# Minibinder substitutions against a Streptomyces GAF domain-containing protein

Target, a GAF domain-containing protein from Streptomyces: MFDATSGTHQLAHLRAQTPARLARVHELGLFSEPDAEFDRFASALARESGTEEAMAMVNFLGDRQYFAGLWVPPSARIDGAVTMSRVMSLEHGWCPEVVDRGKALPLYDVCLSPRFRTNEVANEFGIRTYMGAPLFDPQDPTLPIGTVCVIGKRPRPKDDGAEMLAFIKSRAEQAQFLLNRRVHELL

Starting minibinder: MIEEILDEVYLELLEKGVNSDVHELIEKAKKGDADAVEKLIKEYRKYLGSNADKYYKELMEELKK

Predicted complex (target, then binder):
């Protein structure tokens, strides 16, 4: 259901699960500081994505979004430095939709979709392509707690959807393995 | 409501990697175009799987309202 005040669709399942997600991401230590391993993962994710000038994230959702892993291309840096915030509201972008549905989402051109094109990430930041896939709580595989995702400022060809889907699902499995390993090490 | 059913169909198709041409059929169907509903279910049946018949029935019932 679209909320005209926020310009986003209502994500009731995401909201209902917020207390459980927030507790889990705090426990994992992935909600307040950059993570070197996930930054390296994001770098590889961007390079392998097939998206021009890709930005990539390993993103965890609580009452906000936190990019525990982040890579931006040189063209998006100021004097060689990354200035992008790692914190984002749940009203921005499309990872909240991915977590709400628990399913990967390839959007080769977000602006062709009335559902997604009204998001400020498309309108204010010029993002034209998105792919994301959910990461699940290692101790509760029914609870999506985050995503791996790739974005770009140019649309991808209209026939790329299946390729994007296969790619991002495969990379989410790899990130899930890394995440699962951390829970084992904490126990 | 027909819009909610079509939103679910649209998301399911995107999650299967279907290209954006489907959004045009979805928007026509949201306006009550029965031919668009028929075409949507027929052309994208393989992606909808066992849900195709359920969506068709629900959509055609909503169009009668």
């Amino acid at each position: 259901m679209f909320d005209a005040t926020s310009g986003t669709h209502q994500l009731a399942h995401l909201r209902a699960q917020t207390p459980a997600r927030l507790a889990r991401v705090h426990e994992l230590g992935l909600f307040s500081e950059p993570d070197a391993e996930f930054d390296r993962f994001a770098s590889a994710l961007a390079r392998e994505s097939g998206t021009e000038e890709a930005m990539a994230m390993v993103n965890f959702l609580g009452d906000r979004q936190y990019f525990a892993g982040l890579w931006v291309p040189p063209s998006a840096r100021i004097d060689g430095a990354v200035t992008m915030s790692r914190v984002m509201s749940l009203e921005h972008g499309w990872c909240p939709e991915v977590v709400d549905r628990g399913k990967a989402l390839p959007l080769y051109d977000v602006c062709l979709s009335p559902r997604f094109r009204t998001n400020e990430v498309a309108n204010e930041f010029g993002i034209r392509t998105y792919m994301g896939a959910p990461l699940f709580d290692p101790q509760d595989p029914t609870l999506p707690i985050g995503t791996v995702c790739v974005i770009g400022k140019r649309p991808r060809p209209k026939d790329d959807g299946a390729e994007m889907l296969a790619f991002i699902k495969s990379r989410a499995e790899q990130a899930q393995f890394l995440l699962n390993r951390r829970v084992h090490e904490l126990l | 409501m027909i819009e909610e059913i079509l939103d679910e169909v649209y998301l399911e198709l995107l999650e299967k990697g279907v290209n954006s041409d489907v959004h045009e059929l979805i928007e026509k169907a949201k306006k009550g175009d029965a031919d668009a509903v028929e075409k949507l279910i027929k052309e994208y049946r393989k992606y909808l799987g066992s849900n195709a018949d359920k969506y068709y029935k629900e959509l055609m019932e909503e169009l009668k309202k």

All structures and binding outcomes here were computed by a prediction model, not measured.

## Trial 1: S20->A

S20->A was predicted to leave binding about the same and was not kept. This loop serine only grazed target Y108, and alanine grazed Y108 and K158, so the hydroxyl apparently contributed little.

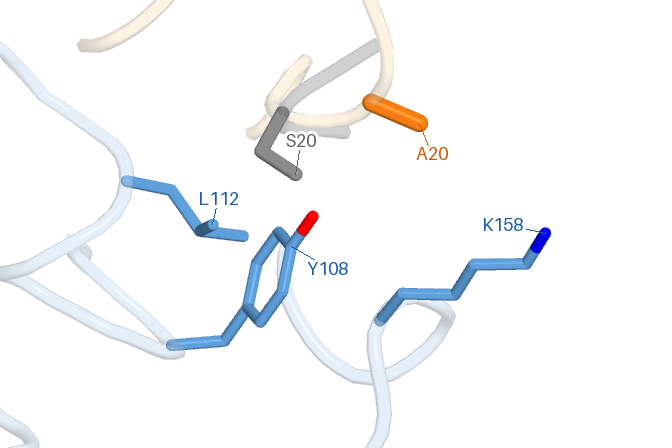
S20->A near target Y108, L112 and K158, with the old side chain gray, the new one orange and target residues blue. Only one of the repeated predictions is pictured each time, with dashes for its possible hydrogen bonds; the text follows the consensus of the predictions, so the two can differ.

## Trial 2: L11->N + E15->D

Together, these helix 1 substitutions were predicted to diminish binding sharply. L11 had packed against target R101, R115 and F116, while E15 had lain against R101 and K103, forming a salt bridge with R101. The variant could not be placed reliably. Polar asparagine may suit the leucine's site poorly, but this trial could not separate the substitutions.

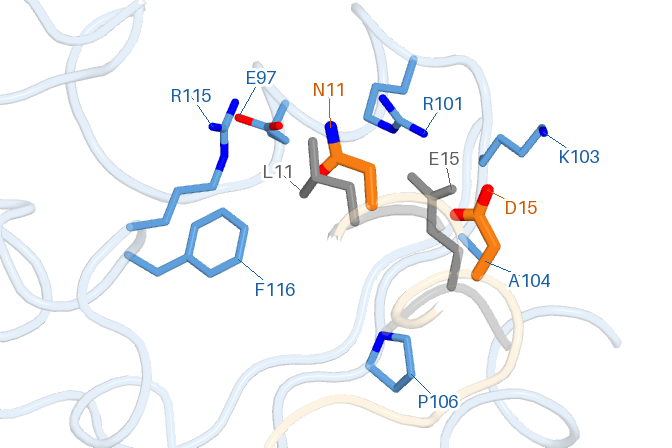
L11->N + E15->D laid onto the earlier pose, near target R101, K103, R115 and F116.

## Trial 3: D7->R + E8->K + S20->G

Predicted binding fell steeply with D7->R + E8->K + S20->G, and no dependable pose emerged. In helix 1, D7 and E8 had formed salt bridges with target R115 and R101. Reversing their charges probably introduced repulsion, though glycine may also have loosened the loop.

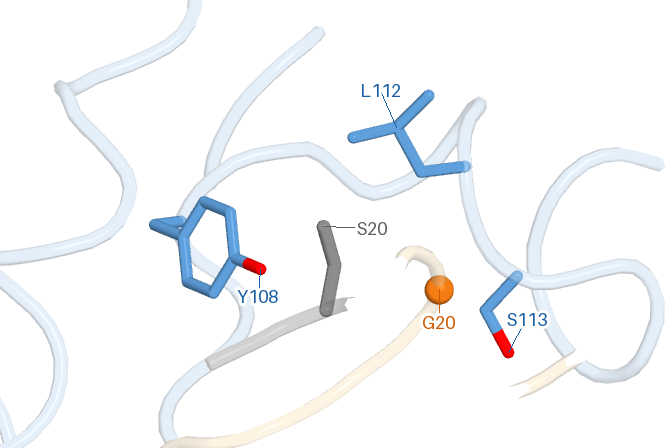
S20->G near target Y108, L112 and S113.

## Trial 4: G17->I

G17->I was predicted to diminish binding greatly. The loop glycine had lightly touched target P106, G161, A162 and L165. A branched side chain may have crowded them or restricted the loop's backbone, but the variant's pose was too uncertain to tell.

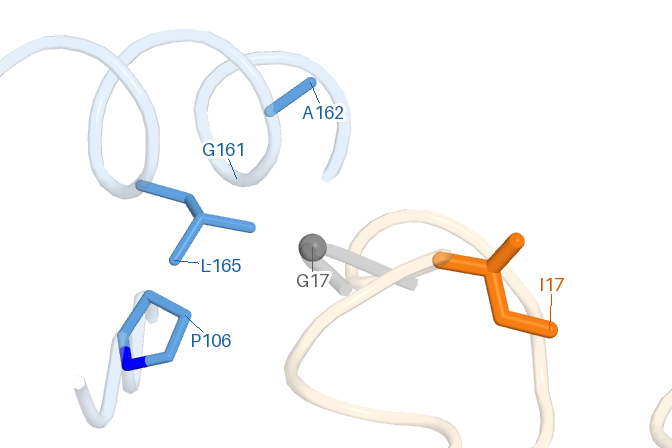
G17->I near target P106, G161, A162 and L165.

## Trial 5: E15->D

On its own, E15->D made little difference to predicted binding, so the starting design stayed. The shorter acid gave up packing but formed salt bridges with both target R101 and K103. Elsewhere, binder E8 lost its bridge to R101, while E27 gained one to target R117. This tolerance pointed to L11->N as the likely problem in trial 2.

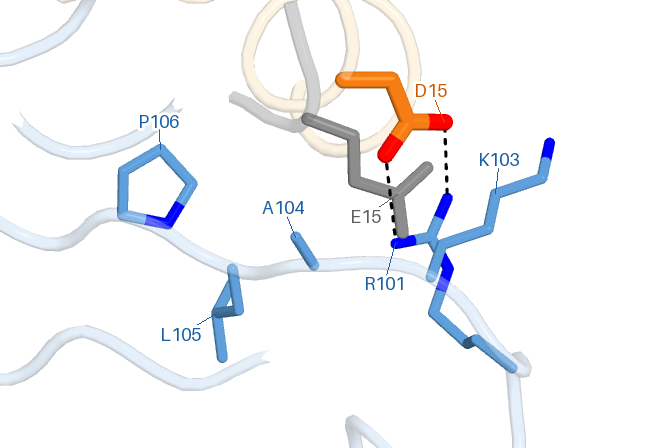
E15->D near target R101, K103 and A104.

## Trial 6: E15->D + E27->W

This pair was predicted to boost binding and became the best design so far. D15 again paired with target R101 and K103. In helix 2, E27 had packed against target P114, whereas W27 lay against both P114 and R117 and hydrogen-bonded to the L112 backbone.

Since E15->D alone had been neutral, tryptophan probably supplied the gain. Its broad ring suits proline and arginine surfaces, and its NH can donate a hydrogen bond.

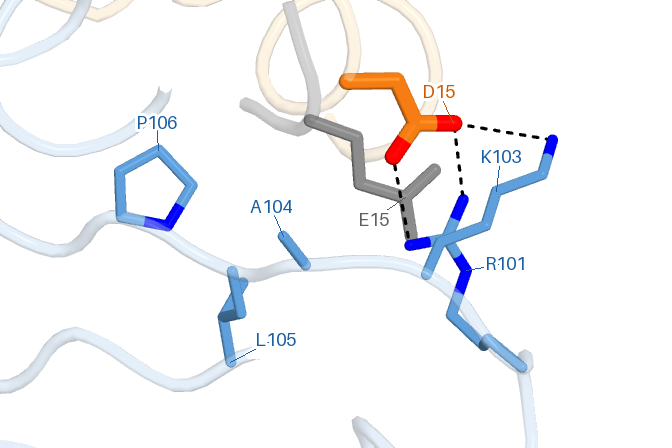
E15->D near target R101, K103 and A104.

## Trial 7: L11->W + G17->F

Introducing these aromatics was predicted to diminish binding severely, leaving no credible pose. L11 had still rested on target R101, R115 and F116, and G17 had made a backbone-to-backbone hydrogen bond with target A162. Either ring could have been too bulky for so close an approach.

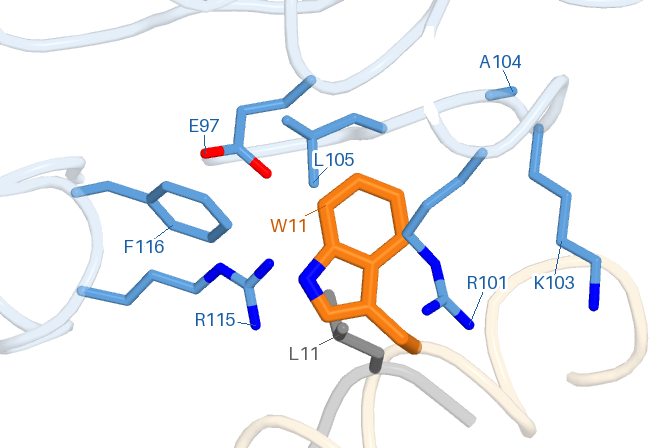
L11->W near target R101, R115 and F116.

## Trial 8: L11->K + L14->M + D21->E

A large drop in predicted binding followed these substitutions, and the pose was unresolved. Lysine put a positive charge where L11 had packed between target arginines, a plausible cause. However, L14 in helix 1 had brushed a nonpolar patch including target L105, P106 and F116, and loop residue D21 had paired with target K158, so their replacements could also have mattered.

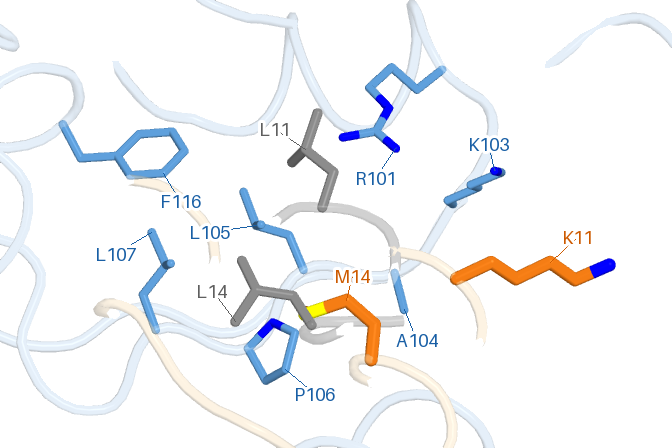
L11->K + L14->M near target R101, L105, P106 and F116.

## Trial 9: E12->D + S20->R + G49->P

This combination was predicted to boost binding, and all of it was carried forward. In helix 1, E12 had made no lasting target contact, but D12 formed salt bridges with target R101 and K103. Binder D15 gave up R101 and hydrogen-bonded to the target A104 backbone.

R20 kept the serine's backbone hydrogen bond to target Y108 and its packing on K158. It added a salt bridge to target D159, despite bringing like charge near K158. Position 49, in helix 4, had no steady contact before or after. The new charge pairs may explain the gain, but no substitution was isolated.

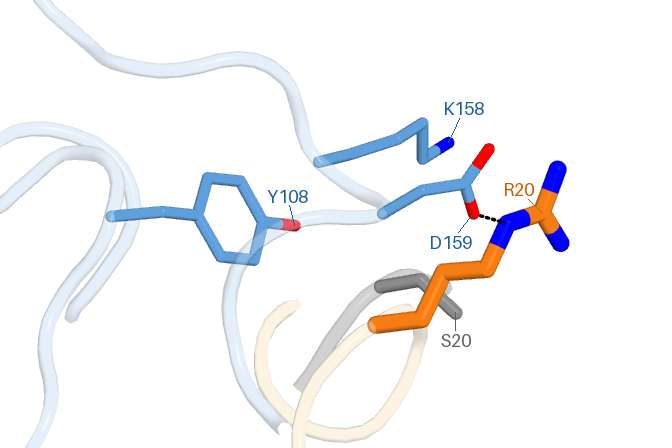
S20->R near target Y108, K158 and D159.

## Trial 10: D15->L

D15->L was predicted to diminish binding drastically, with no trustworthy pose. In the best design so far, D15 packed on target K103, hydrogen-bonded to the A104 backbone, and held K169 through a salt bridge and its own backbone. Leucine's side chain could supply neither charge nor hydrogen bonding.

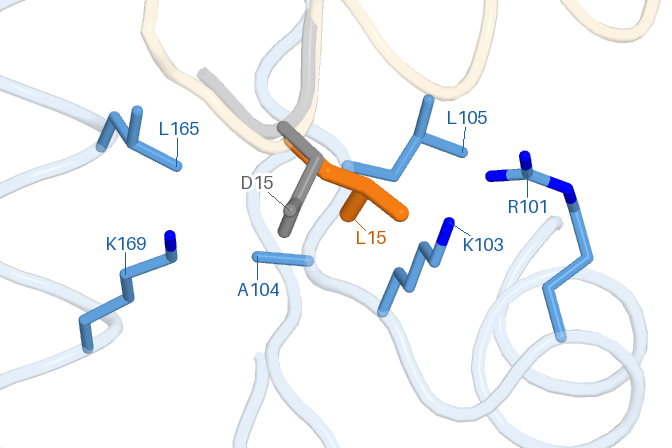
D15->L laid onto the earlier pose, near target K103, A104 and K169.

## Trial 11: D7->S + E8->A + L11->K

These helix 1 substitutions were predicted to diminish binding heavily. They removed the acids paired with target R115 and R101 and replaced the leucine beside those arginines with lysine. No reliable pose remained. A more positive helix face probably suited this basic patch poorly, though individual effects were unclear.

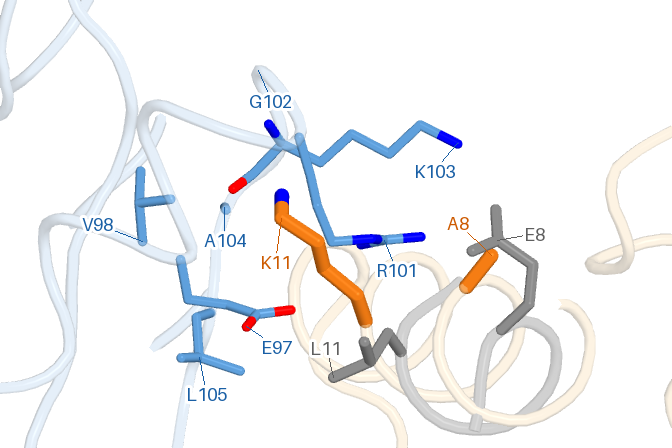
E8->A + L11->K laid onto the earlier pose, near target E97, R101 and K103.

## Trial 12: D15->N

D15->N caused a large fall in predicted binding and left the pose uncertain. Asparagine is close to aspartate in size and can hydrogen-bond, but it cannot form the salt bridge to target K169. This suggested that negative charge mattered here beyond shape or polarity.

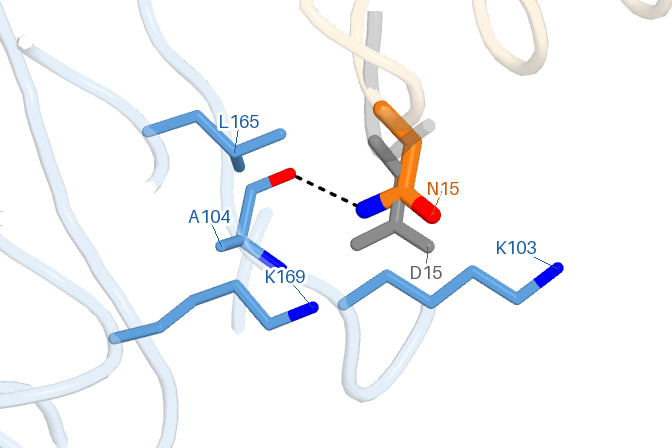
D15->N near target K103, A104 and K169.

## Trial 13: N19->S

Predicted binding was essentially unchanged by N19->S, which was not adopted. In the loop, N19 had hydrogen-bonded to the target P106 backbone and packed on Y108 and G161. Serine retained only the Y108 contact, so the others appeared dispensable.

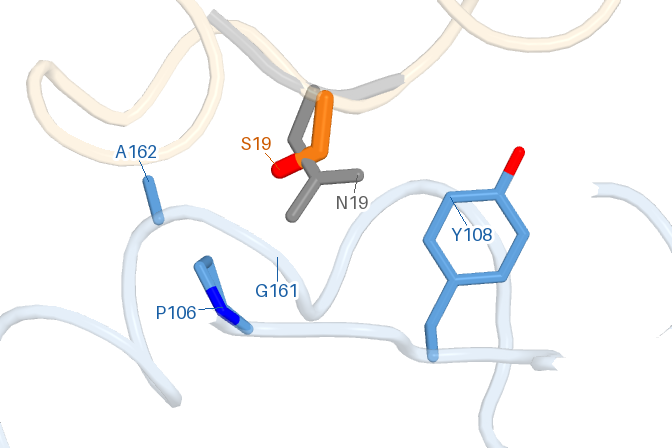
N19->S near target P106, Y108 and G161.

## Trial 14: D15->T

D15->T was predicted to diminish binding substantially. Threonine still packed on target K103 and made a hydrogen bond to R101, but the aspartate's links to A104 and K169 disappeared. As with leucine and asparagine, the missing charge was a likely cause.

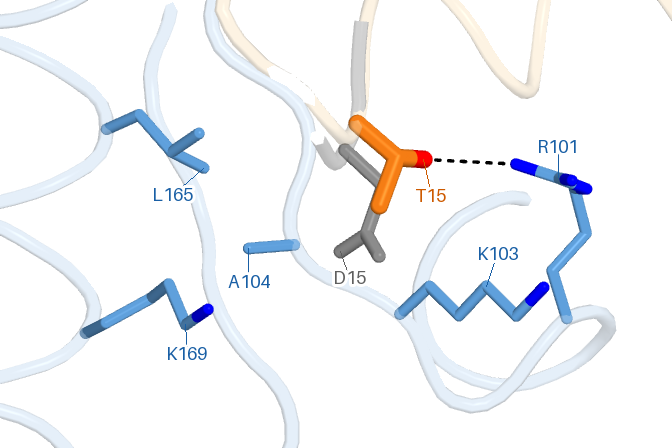
D15->T near target R101, K103, A104 and K169.

## Trial 15: L48->Y

L48->Y was predicted to boost binding and gave a new best design so far. The loop leucine had made no persistent target contact, and tyrosine only skimmed target K103. Binder N19 lost its Y108 packing and moved its hydrogen bond from the target P106 backbone to that of G161, while binder E8 lost its bridge to R101. These contacts did not clearly explain the gain.

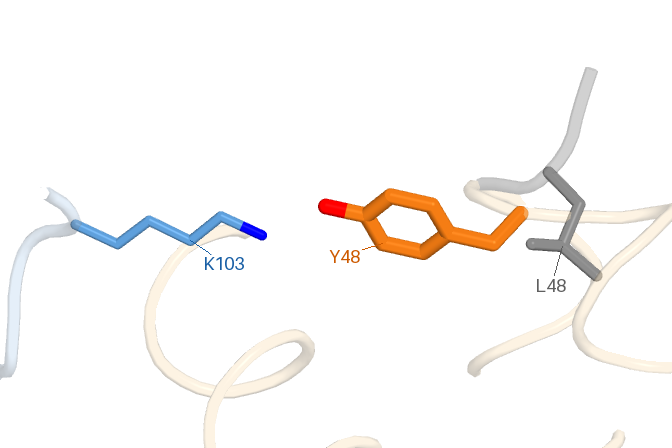
L48->Y near target K103.

## Trial 16: N19->R

With N19->R, predicted binding dropped sharply. N19 had packed on target G161 and hydrogen-bonded to its backbone, whereas arginine made no stable contact. Binder D21 also lost its salt bridge to target K158. Because serine had been tolerated, arginine's bulk or charge seemed a likelier cause than the loss of asparagine.

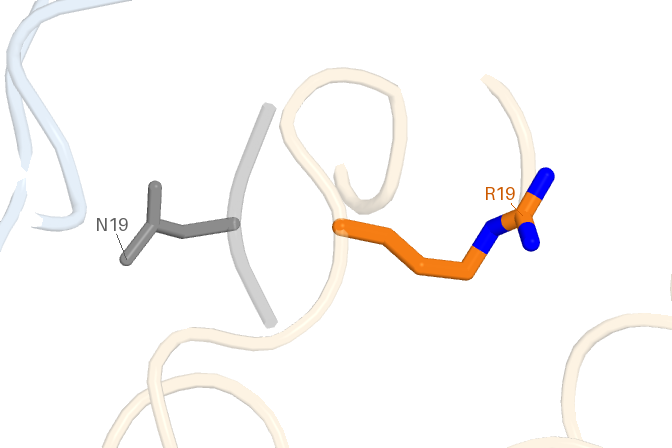
N19->R with the old binder laid onto the new pose and no target residue close enough to be drawn.

## Trial 17: E4->L + N19->R

This pair was predicted to diminish binding greatly and produced no convincing pose. E4, in helix 1, had made no regular target contact, while N19 had sat against target G161. N19->R alone had caused a large loss, and E4->L did not rescue it.

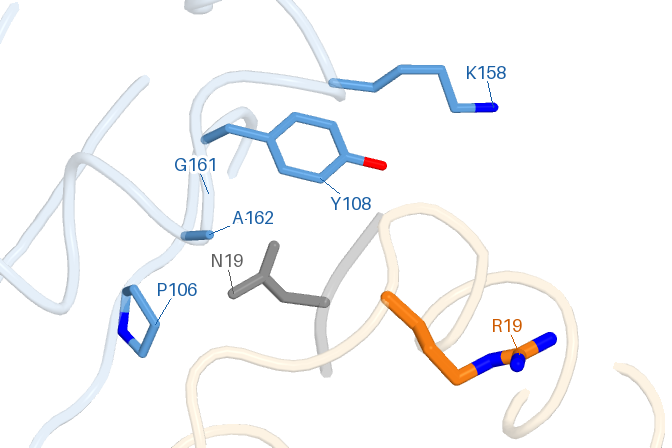
N19->R laid onto the earlier pose, near target P106, Y108, K158 and G161.

## Final design

The best design overall came from trial 15 and carried E12->D + E15->D + S20->R + E27->W + L48->Y + G49->P. It had a confidently modelled interface and was predicted to bind far better than the start.

Final sequence: MIEEILDEVYLDLLDKGVNRDVHELIWKAKKGDADAVEKLIKEYRKYYPSNADKYYKELMEELKK

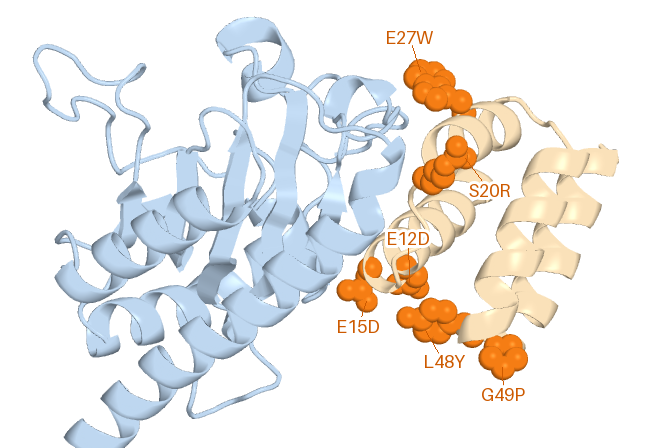
The final complex, with the target pale blue, the binder pale orange and side chains that differ from the start as orange spheres.

## What this target wants from a binder

The predictions favored acids on helix 1 facing the target's basic residues: D7 against R115, D12 against R101 and K103, and D15 against K169. Position 15 gave the clearest evidence, since glutamate and aspartate performed alike early on, while neutral replacements later fared much worse. Nearby, L11 packed on target R101, R115 and F116, L14 packed on P106, and Y10 hydrogen-bonded to S113. Every variant replacing L11 did poorly, although each carried other substitutions.

In the following loop, the predictions favored glycine at 17 and a small polar residue at 19. Binder R20 and D21 complemented target D159 and K158, respectively.

On helix 2, they favored tryptophan at 27 against target P114, R117 and the L112 backbone. Binder H23 and I26 extended that packing across target Y108, L112 and P114. Tyrosine at 48 also helped, for unclear reasons.

The predictions argued against uncharged residues at 15, bulk at 17, arginine at 19 and, less certainly, added positive charge on the helix 1 face.